Researcher: The target is a cohesin domain-containing protein from unclassified Acidobacteriota.

Target sequence: MRVGSGPYTVPISVAGASRLSTITISVTYNPALVRVRSVQEGTFMRQGGIAPAFNSQVDEKSGRIDIVITRPGDQTGASTAGLLAAILLEPLAAGTGSLAVTGSATVPGGASAPLQFLPAGITVR

Starting minibinder: QEIEFEAPEERLEKLEPGKVRIALFPYREGDERHRRRFRRVMRQMFGSEEDLEEAIRDIDRIVRAAQ

Structure prediction before any mutation:
């Protein structure tokens, strides 16, 4: 019987957005500590009923997740706040590591949006 | 084995004005204490209860589909 457990989830959230059209996110992790079960699309980039292109790749050897989300042909962009994606993790071995994040984003027309990243730490016991 | 997440809320004290914030803020599913903490911290970042509640519903949908 399983008591109180759920999946281990890392939401990737965005806030303070103004008219985001594309976003590229790279997350690095220690692949000796955790395995990526899946990378799931959040609804932020579906704002206004757009069907974005959502692509993710996980390189398990290097511990790198790349996520690219594009709102095709959209002149409005997505604004305010919401969920970009979620990473579901499974533990492999005890230890402490980090989830480092980098990336870029554009508004309609291709100008860059300035980003600040708030990474996370994990401990597997 | 279990995954424990470090406390990310101290990073919110250094938010840069005029930048779009991208945050990794993990929580442990099935743990109401972590869910309350997630709400409290992310409310400060989001600035809108509607956006926060929508994001939480989005996360819950993902979590339930994975079980």
């Amino acid at each position: 019987m399983r008591v109180g457990s759920g999946p281990y989830t890392v939401p990737i959230s965005v806030a303070g957005a103004s008219r985001l059209s594309t976003i590229t996110i790279s997350v690095t992790y220690n692949p000796a500590l955790v395995r990526v079960r899946s990378v799931q699309e959040g609804t932020f980039m579906r704002q206004g009923g757009i069907a974005p292109a959502f692509n993710s790749q996980v390189d398990e050897k290097s511990g790198r997740i790349d996520i690219v989300i594009t709102r095709p042909g959209d002149q409005t962009g997505a604004s305010t706040a919401g969920l970009l994606a979620a990473i579901l993790l499974e533990p492999l071995a005890a230890g402490t590591g980090s989830l480092a994040v980098t990336g870029s984003a554009t508004v309609p027309g291709g100008a860059s949006a300035p980003l600040q990243f708030l990474p996370a730490g994990i401990t597997v016991r | 084995q279990e995954i424990e997440f470090e406390a990310p809320e101290e990073r919110l004290e250094k938010l840069e004005p005029g930048k779009v914030r991208i945050a990794l803020f993990p929580y442990r599913e099935g743990d109401e204490r972590h869910r309350r903490r997630f709400r409290r911290v992310m409310r400060q970042m989001f600035g809108s209860e509607e956006d926060l509640e929508e994001a939480i519903r989005d996360i819950d949908r993902i979590v339930r589909a994975a079980q």

Modeller: All structures and binding effects here are predictions from modelled interfaces, not measurements.

Researcher: The first candidate puts isoleucine in place of the binder's Arg21, a strand residue backbone-paired with the target's Ala15, and valine in place of helical Met45, which touches the target's Ser13 and Ala15. What happens to binding?

Modeller: It probably stays level, so the starting binder remains the working design. Ile21 keeps the pairing and adds the target's Gln116 and Leu118, while Val45 only grazes Ala15. Gains and losses may cancel.

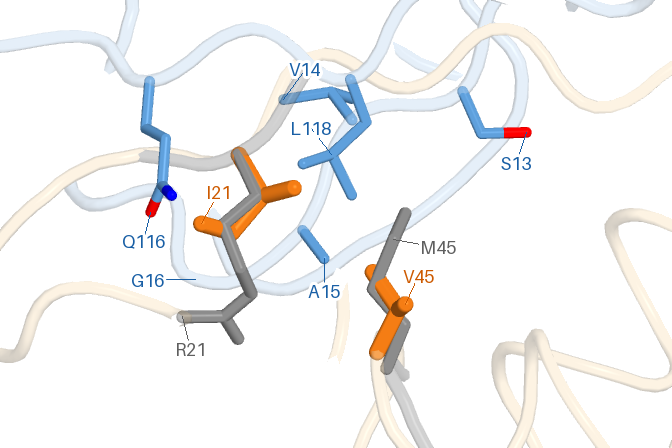
Isoleucine for Arg21 and valine for Met45 near the target's Ser13, Ala15, Gln116 and Leu118, with old side chains gray, new ones orange and target residues blue. Here and below, any dashes link polar atoms that lie close in one sampled model; the description keeps to bonds found in a majority of the models.

Researcher: The binder's Ile62, in the last helix, rests against the target's Gln40 and Ala86. Is histidine in its place an upgrade?

Modeller: No, it's a large predicted downgrade. His62 keeps both neighbours and hydrogen-bonds to the target's Glu41 backbone, but some distant packing disappears. A polar ring may fit this spot poorly.

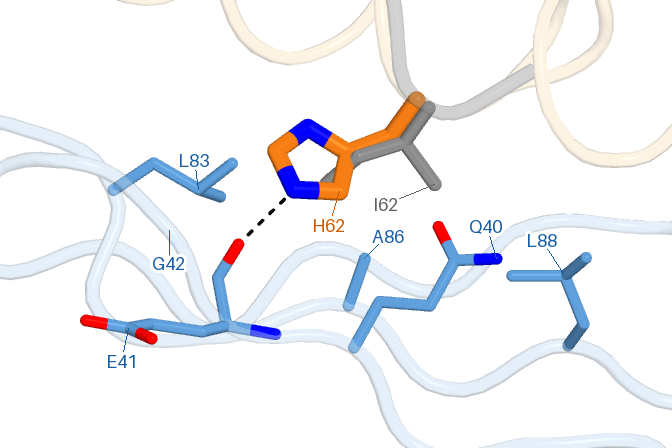
Histidine for Ile62, with the target's Gln40, Glu41 and Ala86.

Researcher: Does proline in place of the binder's Arg21, beside the target's Ala15, impair binding?

Modeller: No, predicted binding is left intact, and the working design stands. Pro21 still packs and pairs with Ala15. Proline has no amide hydrogen, so that bond presumably uses its carbonyl.

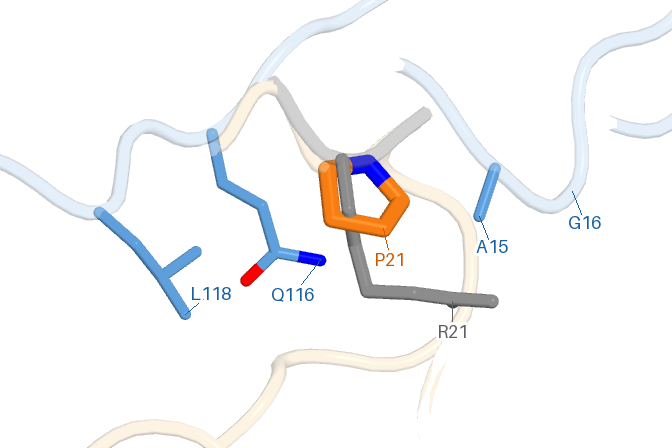
Proline for Arg21, with the target's Ala15 and Gln116.

Researcher: Next come tyrosine in place of the binder's Glu4, which salt-bridges the target's Arg125, and tryptophan in place of Ile22, which packs against the target's Val14, Leu84, Leu115 and Phe117. Is binding impaired?

Modeller: Yes, severely, in the prediction. Both strand positions keep their backbone bonds, but Tyr4 loses the salt bridge, and Trp22 trades Val14 and Leu84 for neighbours including the target's Ile23 and Ile25. Crowding by the big ring is plausible, though either change could be responsible.

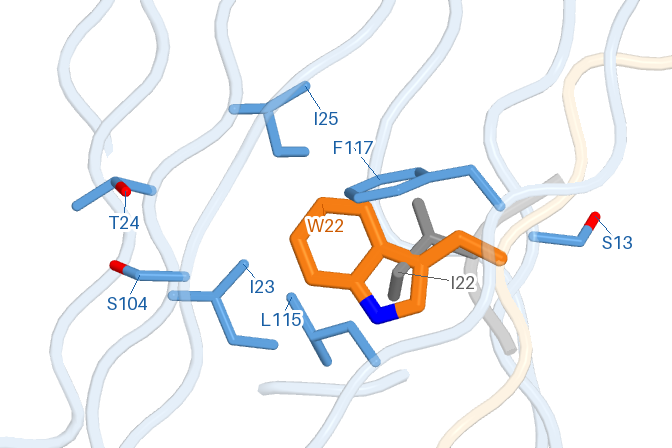
Tryptophan for Ile22, with the target's Ile23, Ile25, Leu115 and Phe117.

Researcher: The binder's Pro26, in a loop between strands, touches the target's Val10 and Ala120. What happens with glycine in its place?

Modeller: Binding probably improves, and this becomes the working design. Gly26 hardly touches the target, but the binder's Ile3 gains a backbone bond to the target's Tyr8, and its Pro8 meets the target's Leu118 and Pro119. Removing the rigid ring may let the surrounding segments settle better.

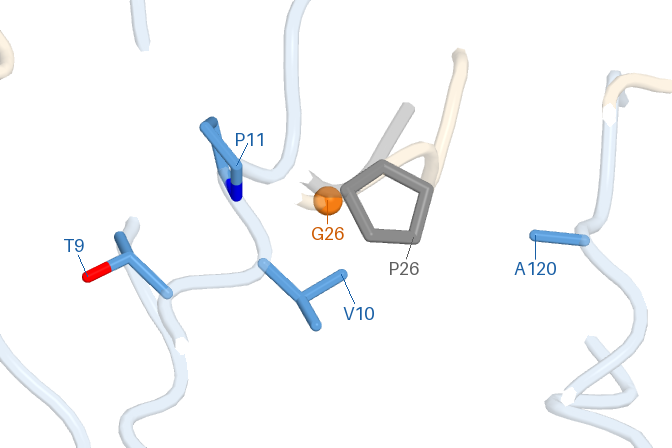
Glycine for Pro26, with the target's Thr9, Val10, Pro11 and Ala120.

Researcher: On the binder's first strand, Phe5 sits among the target's Tyr8, Val10, Leu89 and Ile122. Is arginine in its place an upgrade?

Modeller: No, it's a steep predicted downgrade. Arg5 finds no stable contact, the binder shifts, and its Gln1 loses its packing. This hydrophobic pocket probably cannot accommodate a charge.

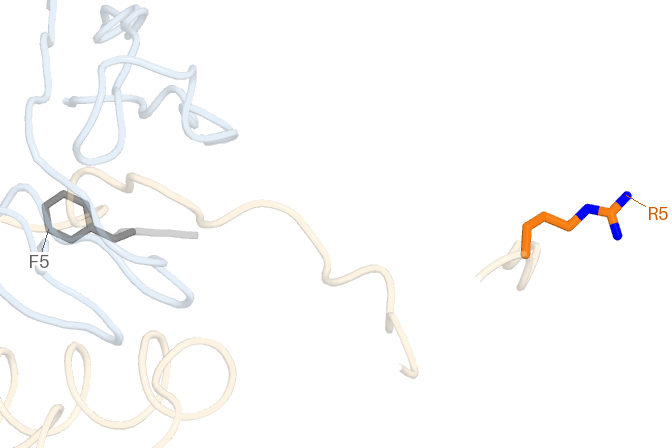
Arginine for Phe5, with the old binder laid onto the new pose and no target residue near enough to draw.

Researcher: Take lysine in place of both the binder's Pro8, a loop residue against the target's Leu118 and Pro119, and Arg28, which touches the target's Tyr8 and bonds to its Gly4 backbone. Does that impair binding?

Modeller: Yes, predicted binding is impaired. Lys8 has no lasting contact, and Lys28 keeps only Tyr8. Lost hydrophobic packing, the lost hydrogen bond or both could explain it.

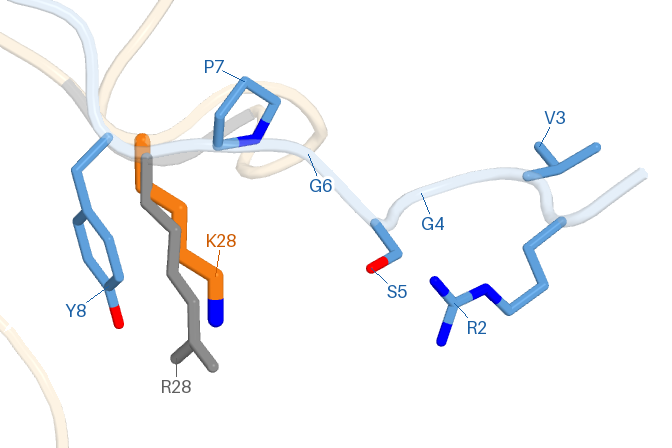
Lysine for Arg28, with the target's Gly4 and Tyr8.

Researcher: Now there's valine in place of the binder's Leu24, a strand residue against the target's Ile12, Val27 and Val101, and leucine in place of helical Ala55, which currently has no stable contact. Is binding impaired?

Modeller: Not at all; it's predicted to be enhanced, and both changes join the working design. Val24 gives up Val27 but adds the target's Leu99 and Pro119, while Leu55 reaches the target's Gly82 and Leu83. Valine favours strands and leucine may fill a gap, but their contributions can't be separated.

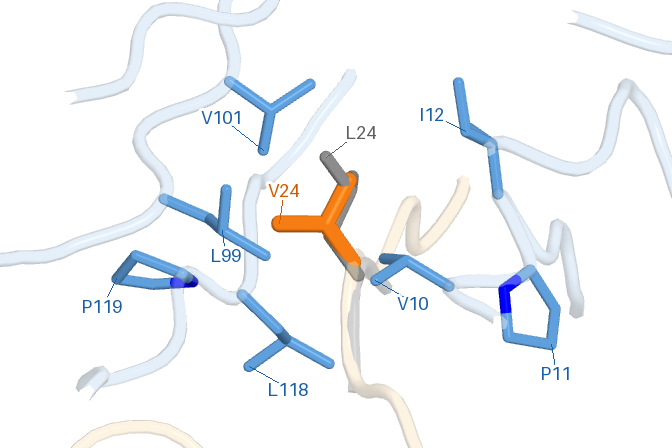
Valine for Leu24, with the target's Ile12, Leu99, Val101 and Pro119.

Researcher: The binder's Arg21 now touches the target's Gln116 as well as Ala15. What happens with lysine in its place?

Modeller: Binding probably stays level, so arginine stays. Lys21 packs against the target's Leu118 instead but keeps the backbone bond to Ala15, which seems to matter more than the side chain.

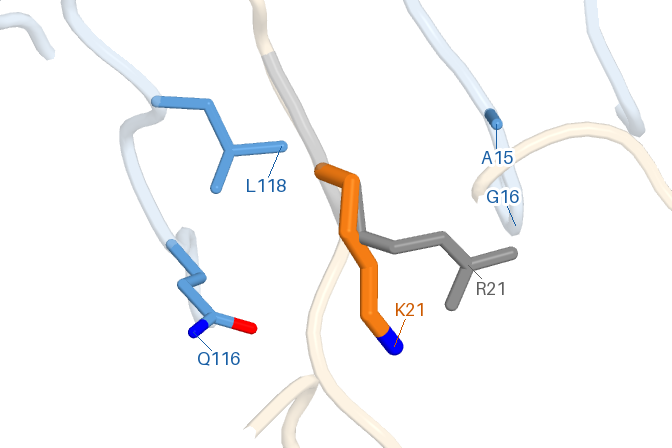
Lysine for Arg21, with the target's Ala15, Gln116 and Leu118.

Researcher: Consider threonine in place of the binder's Glu6, paired with the target's Gly121, and glutamate in place of helical Asp58, hydrogen-bonded to the target's Thr43. Is that an upgrade?

Modeller: No, it's a predicted downgrade. Thr6 keeps the pairing but stops packing on Gly121, while Glu58 holds Thr43 and adds the target's Leu83. Binder contacts with the target's Phe117 to Pro119 also thin out, which may outweigh that gain.

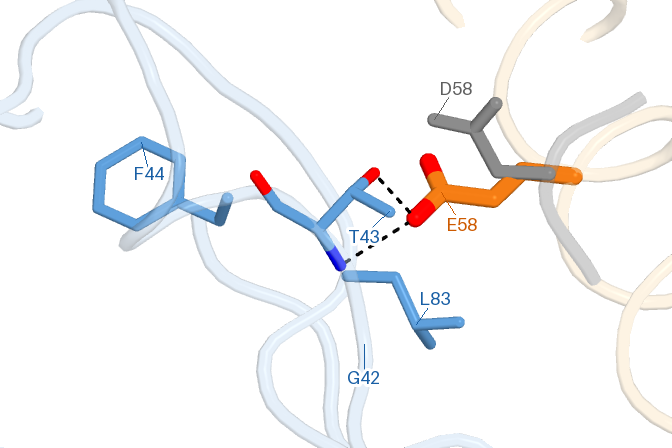
Glutamate for Asp58, with the target's Thr43 and Leu83.

Researcher: What about asparagine in place of the binder's Arg28, by the target's Gly4 and Tyr8, with valine in place of helical Ile59, against the target's Pro11 and Leu83? Do they impair binding?

Modeller: No, predicted binding holds, though neither is carried forward. Asn28 keeps Tyr8 and bonds to the target's Gly6 backbone instead, and Val59 keeps the same neighbours. Each seems an adequate stand-in.

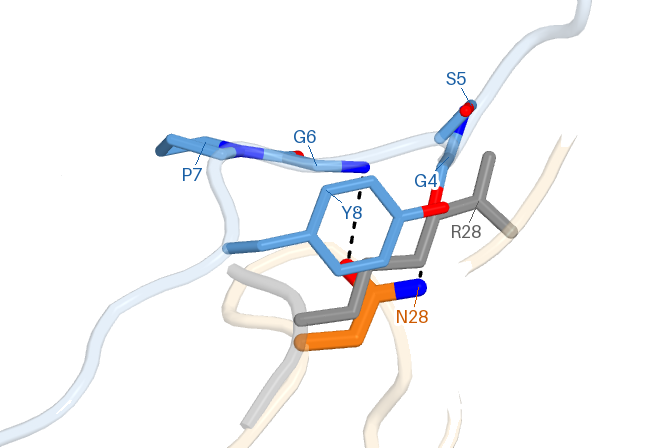
Asparagine for Arg28, with the target's Gly4, Gly6 and Tyr8.

Researcher: The binder's Arg11, in the first helix, bonds to the target's Phe117 backbone and touches its Leu118 and Pro119. Is binding impaired by methionine there, plus glutamate in place of Arg21, beside the target's Ala15 and Gln116?

Modeller: No, it's preserved in the model, and the working design stands. Met11 keeps only Pro119, while Glu21 retains arginine's contacts. Neither positive charge appears essential.

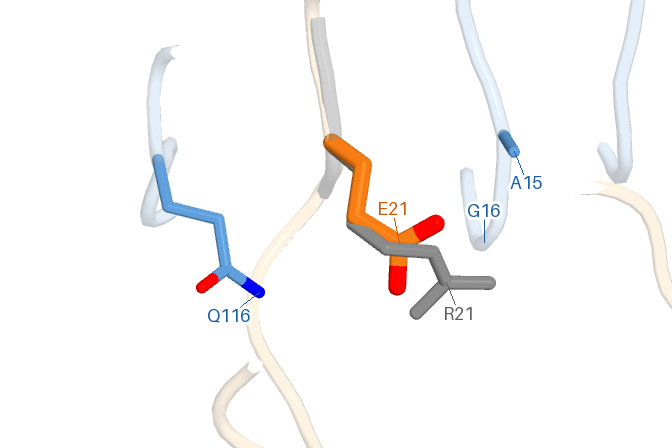
Glutamate for Arg21, with the target's Ala15 and Gln116.

Researcher: What happens with leucine in place of the binder's Ile3, against the target's Tyr8, Val34 and Pro91, and histidine in place of Phe25, which only brushes the target's Val10, Pro11 and Ala120?

Modeller: Binding probably deteriorates sharply. Leu3 adds the target's Leu89 and Val124, and His25 stays marginal, so the local contacts don't explain it. Both sit in strands, and the changes might disturb the binder's own shape.

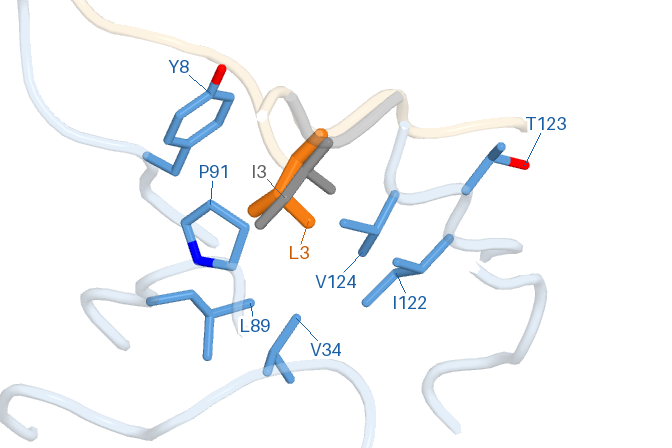
Leucine for Ile3, with the target's Tyr8, Val34, Leu89, Pro91 and Val124.

Researcher: The binder's Lys19 lies in a loop along the target's Pro114, Leu115 and Gln116. Is isoleucine in its place, with tyrosine in place of the lightly touching Phe25, an upgrade?

Modeller: No, it's a predicted downgrade. Ile19 keeps only Gln116, perhaps lacking lysine's reach, and Tyr25 hardly engages the target. Both candidates that replace Phe25 fare worse, but neither isolates it.

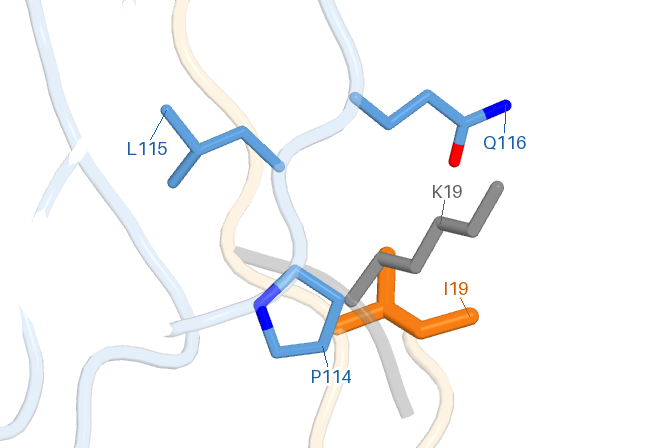
Isoleucine for Lys19, with the target's Pro114, Leu115 and Gln116.

Researcher: The binder's Phe5 now packs against the target's Val10, Leu89, Leu99 and Ile122, and Glu29 pairs with the target's Gly6 and Pro7. Do methionine in place of Phe5 and glutamine in place of Glu29 impair binding?

Modeller: Yes, predicted binding is impaired. Met5 stays in the pocket but trades Leu89 for the target's Tyr8. Gln29 loses the Gly6 pairing and bonds to the target's Thr9. The pocket may prefer a rigid ring, though the lost pairing could also contribute.

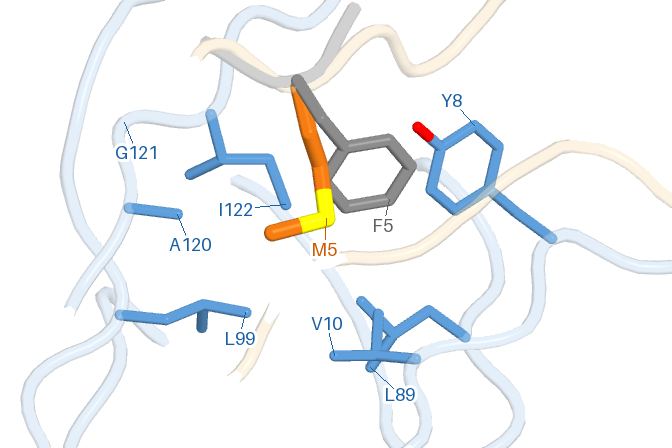
Methionine for Phe5, with the target's Tyr8, Val10, Leu89, Leu99 and Ile122.

Researcher: Next are lysine in place of the binder's Glu4, backbone-paired with the target's Thr123, and phenylalanine in place of loop residue Gly30, paired with the target's Gly4. Is binding impaired?

Modeller: Yes, according to the prediction. Lys4 keeps its pairing but brings a positive charge near the target's Arg125. Phe30 touches the target's Met1 and Gly6 but loses its backbone bond. Repulsion and a distorted loop are both plausible.

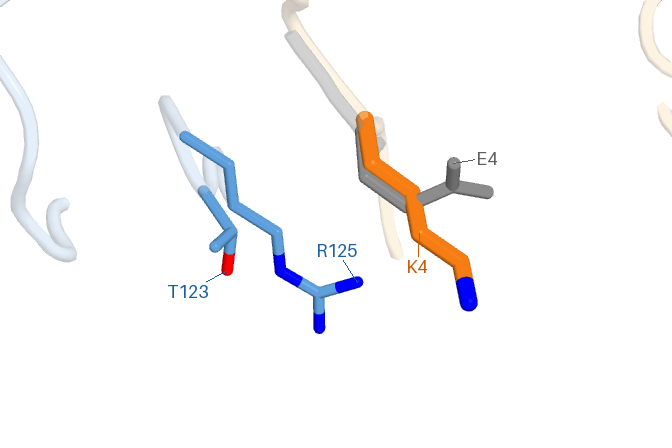
Lysine for Glu4, with the target's Thr123 and Arg125.

Researcher: The binder's Gln1 bonds to the target's Ala93 backbone and also touches its Pro91, Val124 and Arg125. What happens with serine in its place?

Modeller: Binding probably stays level, and glutamine stays. Ser1 keeps only Pro91, suggesting that contacts at this chain end contribute little.

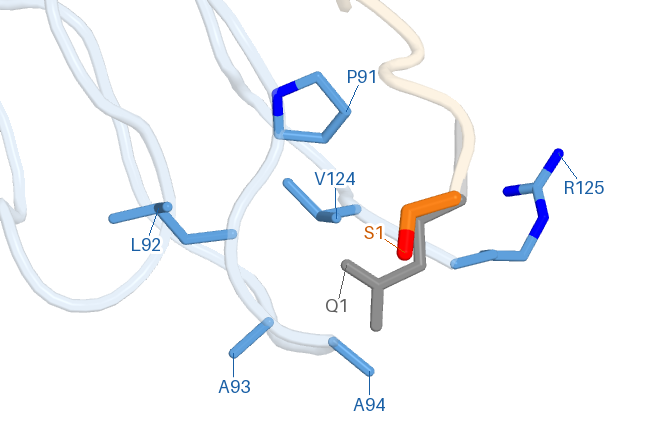
Serine for Gln1, with the target's Pro91, Ala93, Val124 and Arg125.

Researcher: Take lysine in place of the binder's Glu2, backbone-paired with the target's Arg125, and phenylalanine in place of Leu15, a loop residue against the target's Leu118. Is that an upgrade?

Modeller: No, it's a predicted downgrade. Both contacts survive, but the binder's Pro8 loses Leu118 and its Arg11 loses the target's Pro119. The ring may crowd that patch, or lysine may be unwelcome near Arg125.

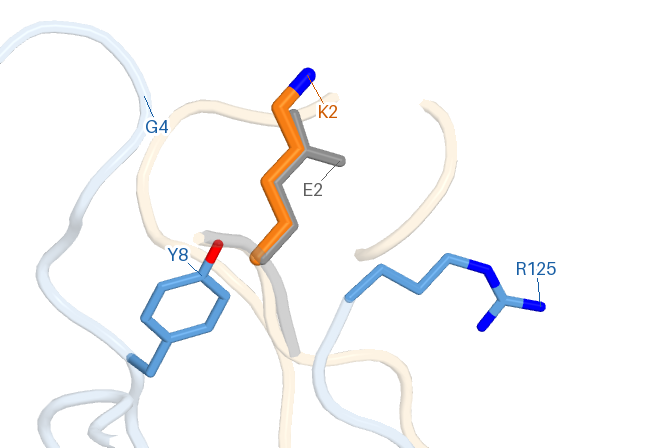
Lysine for Glu2, with the target's Gly4, Tyr8 and Arg125.

Researcher: Which design comes out best overall?

Modeller: The one with valine in place of Leu24, glycine in place of Pro26 and leucine in place of Ala55. Its predicted binding is far better than the starting binder's, and its modelled interface is confident.

Final sequence: QEIEFEAPEERLEKLEPGKVRIAVFGYREGDERHRRRFRRVMRQMFGSEEDLEELIRDIDRIVRAAQ

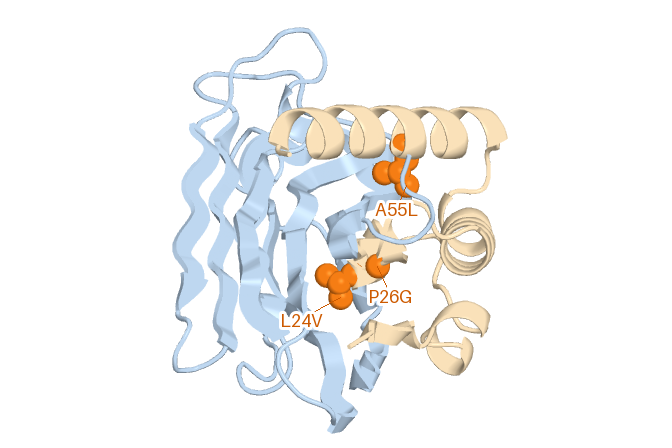
The final complex, with the target pale blue, the binder pale orange and side chains that differ from the start as orange spheres.

Researcher: What does this target want from a binder?

Modeller: The predictions favour strands that pair with the target's backbone and set hydrophobic side chains into its surface. Binder positions 2 to 6 run along the target's Gly121 to Arg125, positions 20 to 24 lie between its Ser13 to Ala15 and Pro114 to Leu118, and positions 27 to 30 follow its Gly4 to Thr9.

On the binder, they favour phenylalanine at 5, branched aliphatic residues at 3, 22 and 24, and glycine at 26. The last helix adds Leu55 and a small branched residue at 59 against the target's Leu83, along with Ile62. Positions 1, 11 and 21 appear tolerant.

The clearest changes to avoid are arginine at 5 and histidine at 62. Paired changes also argue, less firmly, against tryptophan at 22, lysine at 2 or 4 near the target's Arg125, and replacing Pro8, Lys19, Phe25 or Gly30.